# Tuning a nanobody against an HsdR N-terminal domain protein

The target is a type I restriction enzyme HsdR N-terminal domain-containing protein from a Saprospiraceae bacterium.

Target sequence: MNLEKYFTFLKRNEGKIFDPIRKKWFIETKEEIVRQLMLHYLIYELKYGSGRIAVEKRIKLGNTIKRFDIVIYDLHIQPMILIECKSYTLDIKESAIYQIARYNITLKAPYLCITNGLIQNCAYINFTDMKIEKIDSLPYCISG

Starting nanobody, numbered sequentially along the chain: EVQLVESGGGLVQAGGSLRLSCVASGITIRDNFLAWYRQPPGNERDWVATIDSKLTDYADSVKGRFTVSRDNAKNTLYLQMNSLEPEDTATYYCWDFKSDIWGQGTLVTVSS

Structure prediction before any mutation:
């Protein structure tokens, strides 16, 4: 995953950064920069249609409402990839992916990723045996 | 106000064809993640077809007979239904993922 090549494509103006999914300008925090790099990677490198990507969407899970950073849905309208973005100044502990996996029990996205824009920890969850397998990259969008 | 309005349902004999339309207002459906569902009488709502930019997918029961498409200029989603069978009898709904809005449905009845 090479996110730095997308930095020059970000639309930034006067302390704000444009989100191509939500079609709005947001305050340019360090985390927001990482999120926008990730969104560009998903759309232009992995070829996911922007309509399948939810950003900071509130999702009702049982009696609670959770806000997820980035969720990509498959063509059967099921959560496929859950991505958490952190500031590029924060380190990502190896254990963070397992904490996201516990959070993902109700969303049930089989692919997980946490990134600070410099390093990425990605995993696949096999819900048949509930095993978590570390992976090097997220899947490309596959034509049905 | 966001609305999706289905039309084109009706009574058709087995082996026939129908084209359903879903006209959107209050949103632009260009490049949206859109789907058709159907609810047979007395049953739950079943997924039929999905369209995402240029990609489509279909339930196994309709694959090869149904085609989903959209016309961005008319802000309209279509479902072309060919080789209809009595088991295709249902109320058909369109759905937009981004807005989470459903249409009111259009009834399709396929007689043997």
């Amino acid at each position: 995953m090479n996110l730095e090549k997308y930095f020059t494509f970000l639309k930034r103006n006067e302390g704000k950064i444009f989100d191509p999914i939500r079609k709005k300008w947001f305050i340019e925090t360090k985390e927001e920069i990482v999120r926008q790099l990730m969104l560009h990677y998903l759309i232009y490198e992995l070829k996911y249609g922007s309509g399948r990507i939810a950003v900071e969407k509130r999702i009702k899970l049982g009696n609670t409402i959770k806000r997820f950073d980035i969720v990509i849905y498959d063509l059967h309208i099921q959560p496929m990839i859950l991505i958490e973005c952190k500031s590029y100044t924060l380190d990502i502990k190896e254990s963070a992916i397992y904490q996201i996996a516990r959070y993902n029990i109700t969303l049930k996205a089989p692919y997980l990723c946490i990134t600070n824009g410099l390093i990425q920890n990605c995993a696949y969850i096999n819900f048949t045996d509930m095993k978590i397998e570390k992976i090097d990259s997220l899947p490309y969008c596959i034509s049905g | 106000e966001v609305q999706l309005v289905e039309s084109g349902g009706g009574l058709v004999q087995a082996g026939g064809s129908l084209r359903l339309s879903c006209v959107a207002s209050g949103i632009t459906i260009r490049d949206n993640f859109l789907a058709w569902y159907r609810q047979p009488p007395g049953n739950e709502r079943d997924w039929v077809a999905t369209i995402d930019s240029k990609l489509t997918d279909y339930a196994d029961s309709v694959k090869g007979r149904f085609t989903v498409s959209r016309d961005n200029a008319k802000n309209t989603l279509y479902l072309q239904m060919n080789s209809l069978e009595p088991e295709d009898t249902a109320t058909y709904y369109c759905w937009d993922f981004k807005s989470d809005i459903w249409g009111q449905g259009t009834l399709v009845t396929v007689s043997s």

All structures here, and every gain or loss in binding, are computed predictions that no measurement has confirmed.

## 1. F33Y

The first mutation, F33Y in the nanobody's CDR1, scores far below the starting design. F33 rests against target residues G51, R52, L75 and I77, whereas the tyrosine variant has no reliable predicted placement on the target. Tyrosine adds only a hydroxyl, which suggests that this site has little room or tolerance for a polar group. The starting design remains the incumbent, the best so far.

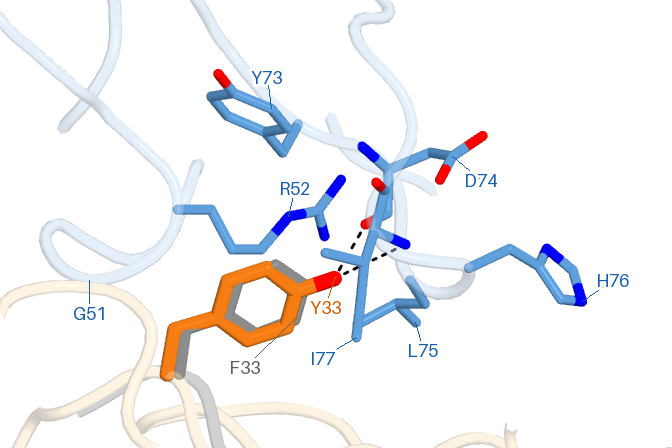
F33Y, with the old side chain in gray, the new one in orange, and target residues including G51, R52, L75 and I77 in blue. In every panel, a dashed line is a polar contact in that particular model; only those that persist from model to model count as bonds in the text.

## 2. L55G

With L55G in CDR2, the nanobody is far more likely to bind, by the model. The leucine lies against target L75 and S143, while the glycine only grazes R52, L75 and G144. Next door, however, the binder's K54 gains contacts with target Y48, G49 and C141. Removing the side chain, or adding glycine's backbone freedom, may let the loop settle into a better position. This variant becomes the incumbent.

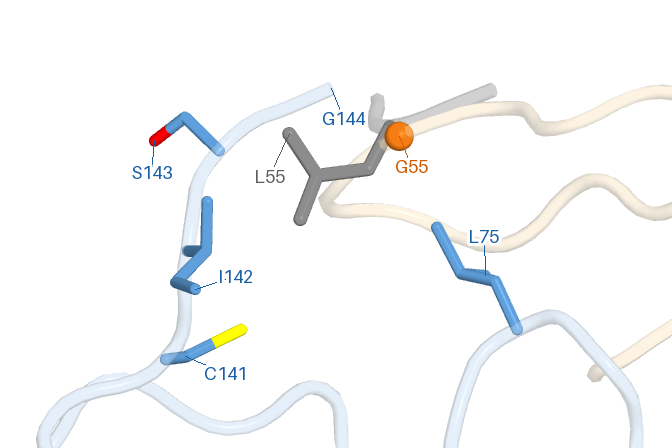
L55G beside target L75, C141, S143 and G144.

## 3. F33Y on the L55G background

F33Y returns, now alongside G55, and underperforms badly in silico. In the incumbent, F33 still meets target G51, R52, L75 and I77, and adding the hydroxyl again leaves the complex uncertain. The change in CDR2 apparently does nothing to make this site accept tyrosine, so F33 stays.

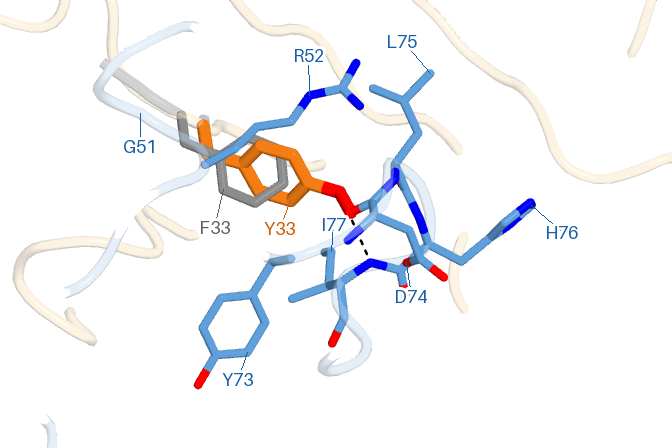
F33Y among target G51, R52, Y73, L75 and I77.

## 4. F97V

In CDR3, F97V is predicted to be severely damaging. The phenylalanine ring reaches A54 and Y73, both on strands of the target, while valine touches target I77 instead. Both side chains are hydrophobic, so the likely problem is reach and shape: a short, branched group cannot cover the same surface as a ring. The mutation is dropped.

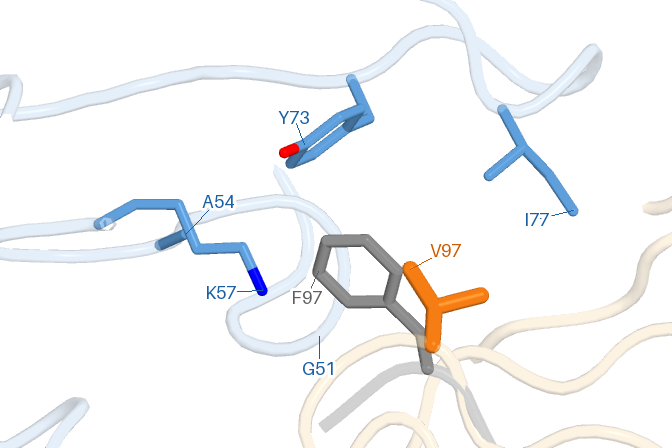
F97V near target A54, Y73 and I77.

## 5. D52E and F97M

Together, D52E and F97M score far below the incumbent. The binder's D52 forms a salt bridge with target R52, and its F97 sits against target A54 and Y73. The double variant yields no dependable complex to compare. Glutamate keeps the charge and methionine stays nonpolar, hinting that geometry matters, but the loss cannot be assigned to either one. Neither is kept.

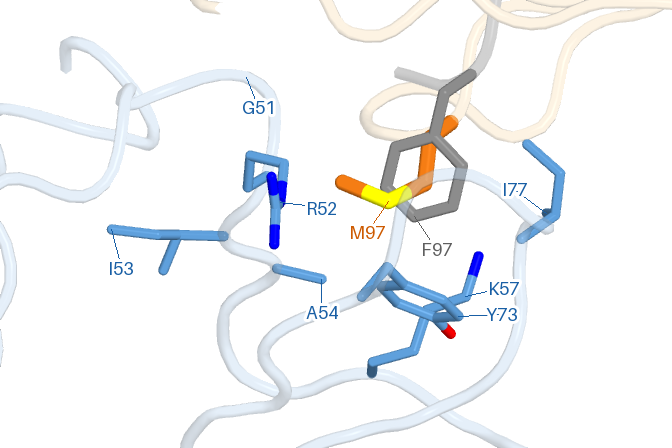
F97M with target R52, A54, Y73 and I77.

## 6. D57R

The CDR2 mutation D57R makes binding much less likely, by the model. D57 leans on target L75 and hydrogen bonds to H76, while the arginine variant cannot be placed with confidence. A long, positive side chain may be a poor match for that leucine and histidine, particularly with target R52 in the vicinity. The incumbent stands.

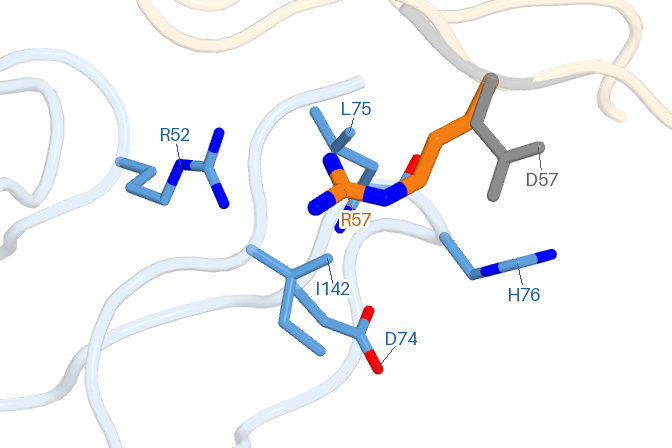
D57R, laid onto the earlier design's pose, near target R52, D74, L75 and H76.

## 7. K54W

K54W underperforms the incumbent by a wide margin in silico. The binder's K54 lies along target Y48, G49 and C141, and its backbone hydrogen bonds to that of G144. No trustworthy arrangement emerges with tryptophan. Lysine's slim, flexible chain can follow a surface in ways a rigid double ring cannot, which may explain the preference. K54 is retained.

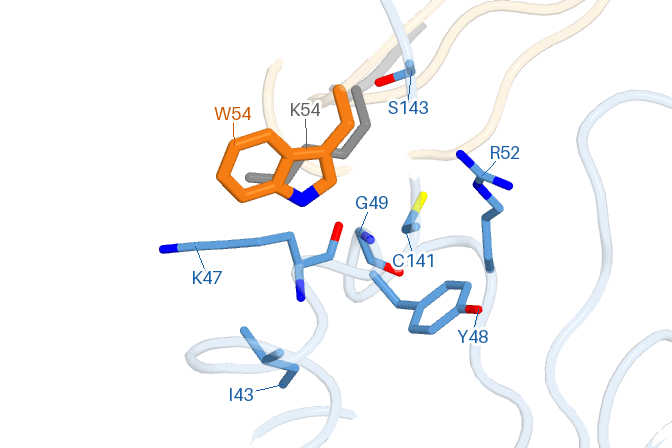
K54W next to target K47, Y48, G49 and C141.

## 8. F33R

Back in CDR1, F33R is predicted to do heavy damage. It replaces the ring that touches target G51, R52, L75 and I77, and the model no longer settles on a binding mode. Arginine would bring a positive charge close to the target's R52 and its hydrophobic neighbors. Read with the tyrosine variants, this points to a need for a nonpolar side chain, and F33 remains.

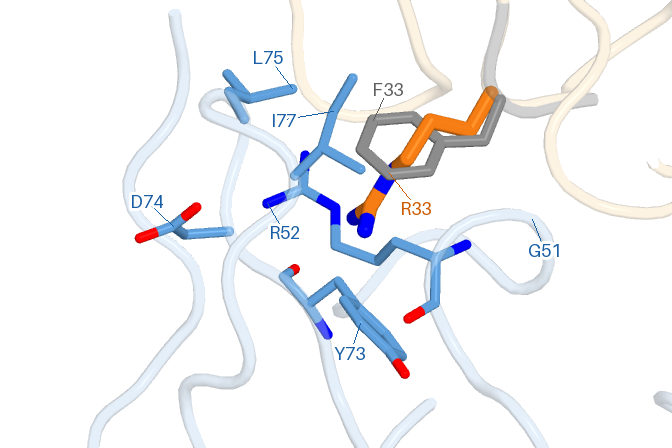
F33R, overlaid on the earlier design's pose, with target G51, R52, L75 and I77.

## 9. T50V and D52G

The variant combining T50V and D52G falls far below the incumbent in silico. The binder's T50 touches target L75 and hydrogen bonds to its backbone, while D52 pairs with target R52. Valine has no hydroxyl and glycine no charge, so both polar interactions are presumably lost, although the new complex is too uncertain to inspect. Either mutation or both could be responsible, and both are discarded.

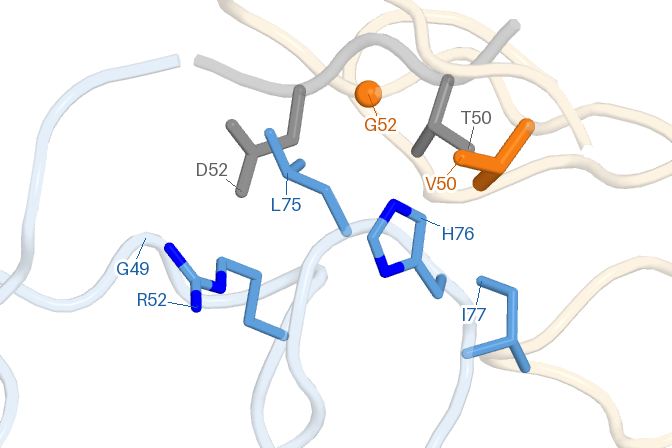
T50V and D52G near target R52, L75 and H76.

## 10. D57L

D57L is predicted to be advantageous. The aspartate's hydrogen bond to target H76 disappears, and leucine nestles against both L75 and H76. That bond is evidently dispensable in the model. A charged group pays to shed water at an interface, so a medium-sized nonpolar residue may suit this spot better than either aspartate or arginine. The incumbent now carries L55G and D57L.

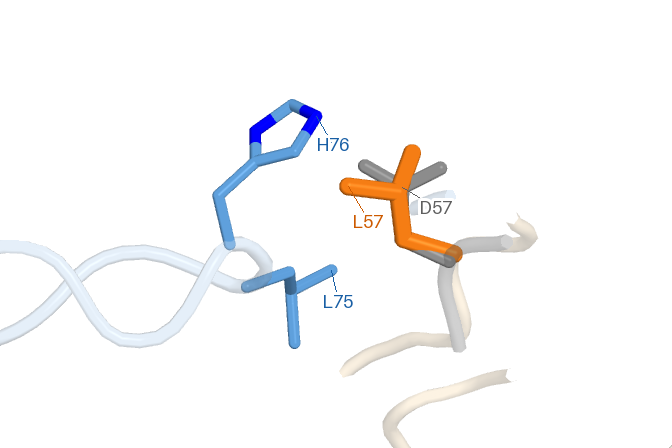
D57L beside target L75 and H76.

## 11. D52K

Reversing a charge with D52K leaves the nanobody far less likely to bind, by the model. The binder's D52 makes a salt bridge to target R52, and lysine would set one positive charge against another. Repulsion and the lost bridge are natural explanations, though there is no reliable structure of the variant to check. The aspartate stays.

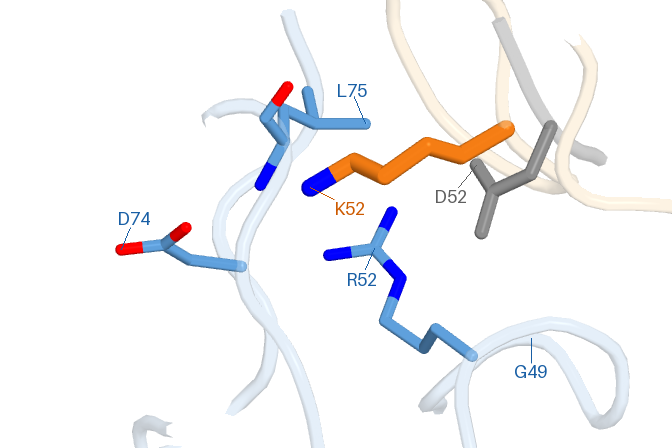
D52K, superimposed on the earlier design's pose, with target G49, R52, D74 and L75.

## 12. K54W and T56I

Pairing K54W with T56I gives a variant that scores far below the incumbent. Tryptophan keeps the lysine's contact with target Y48 and adds K47, but loses G49 and C141. Binder position 56 only brushes target L75 and G144, as either threonine or isoleucine. Since K54W was damaging alone in variant 7, it is the likelier cause here. The pair is rejected.

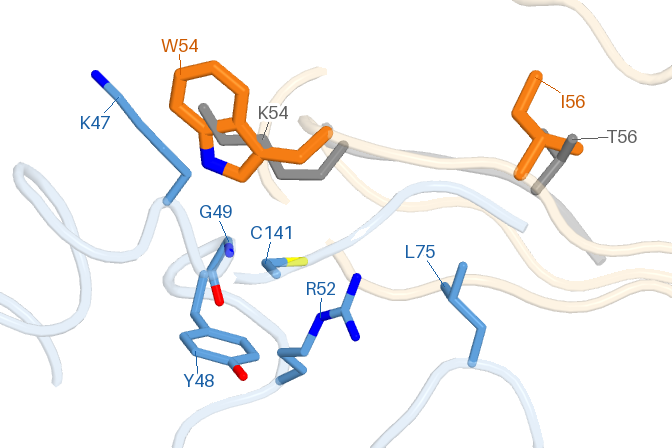
K54W and T56I with target K47, Y48, G49, L75 and C141.

## 13. D31E

D31E in CDR1 is predicted to be tolerated, scoring about level with the incumbent. D31 hardly reaches target S50 and G51. The longer glutamate forms a salt bridge with target K23 and a hydrogen bond to S50, and its backbone bonds to that of G51. These additions do not explain the flat result, though exposed polar bonds may simply replace similar bonds to water. The incumbent keeps D31.

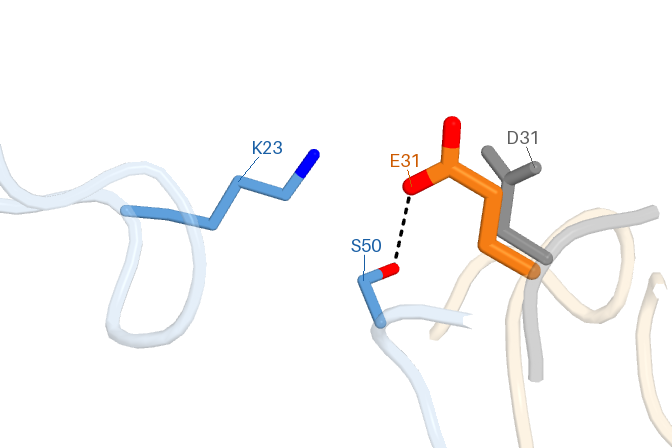
D31E near target K23 and S50.

## 14. T50S and T56I

The combination of T50S and T56I outperforms the incumbent in silico. Serine preserves threonine's contact with target L75 and the hydrogen bond to its backbone. Binder position 56 stays peripheral, skimming target L75 and no longer G144. Farther away, the binder's F97 gains a contact with target R52.

A subtle shift in how the nanobody sits could account for the gain, but neither mutation appears alone, so the credit belongs to the pair. Both join L55G and D57L in the new incumbent.

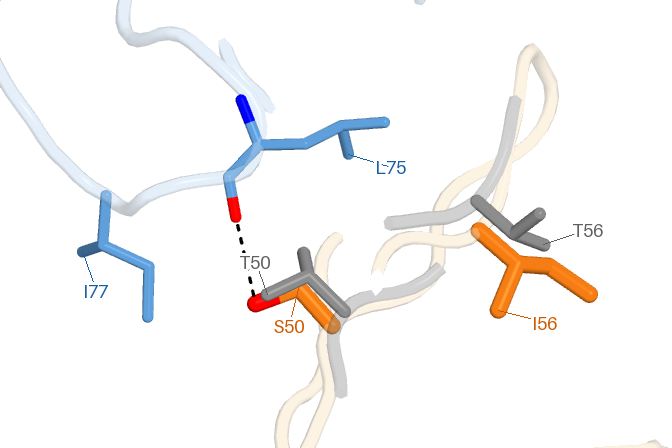
T50S and T56I alongside target L75 and I77.

## 15. F33L

With F33L, predicted binding is essentially unchanged. Leucine holds on to target R52 and I77 but gives up G51 and L75. Elsewhere, the binder's D31 gains a backbone hydrogen bond with target G51, and its Y37 loses touch with target I77. Set against tyrosine and arginine, this suggests that nonpolar character matters more at position 33 than an aromatic ring. With no advantage to the swap, F33 is kept.

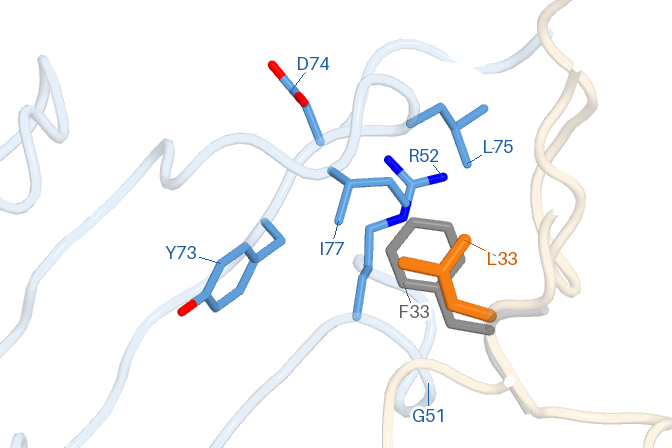
F33L amid target G51, R52, L75 and I77.

## 16. N32K and K98D

N32K and K98D together score on a par with the incumbent. Binder position 32 has no consistent contact with the target before or after. K98 hydrogen bonds to the backbone of target I21, whereas D98 uses its own backbone to bond to target K57. The binder's F97 also loses its contact with target R52. These changes may be individually minor or may cancel out, and neither mutation is carried forward.

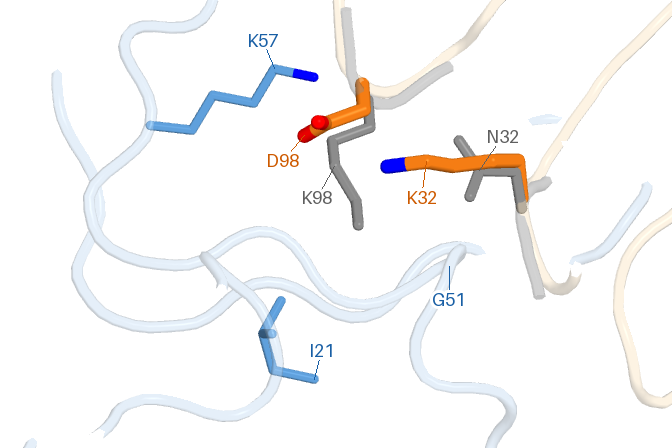
K98D and N32K with target I21, G51 and K57.

## The final design

The best design is variant 14, which carries T50S, L55G, T56I and D57L, all in CDR2. It is far more likely to bind than the starting nanobody, by the model, and its interface is predicted with confidence.

Final sequence: EVQLVESGGGLVQAGGSLRLSCVASGITIRDNFLAWYRQPPGNERDWVASIDSKGILYADSVKGRFTVSRDNAKNTLYLQMNSLEPEDTATYYCWDFKSDIWGQGTLVTVSS

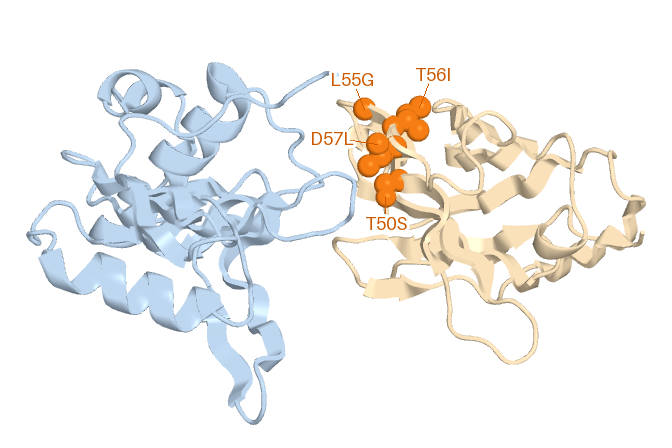
The whole final complex, with the target in pale blue, the binder in pale orange and the side chains that differ from the start as orange spheres.

## What this target wants from a binder

The predictions favor a largely nonpolar surface around the target's L75, H76 and I77 loop. The binder's F33, Y37 and W95 meet I77, while W47 and L57 cover H76, although Y37, W47 and W95 are never varied. Position 33 does well with phenylalanine or leucine and poorly with tyrosine or arginine. Position 57 prefers leucine to aspartate and disfavors arginine. At 97, phenylalanine reaches target A54 and Y73, where valine falls short.

Polar anchors accompany this packing. The predictions favor keeping aspartate at binder position 52, opposite target R52, and avoiding lysine there. A small hydroxyl side chain at 50 bonds to the backbone of target L75, though the evidence for its importance comes only from paired mutations.

Along CDR2, the model favors glycine over leucine at 55, and slender lysine over bulky tryptophan at 54, against target Y48, G49 and C141. The substitutions tried at binder positions 31, 32 and 98 bring no predicted benefit, even when they create new polar bonds.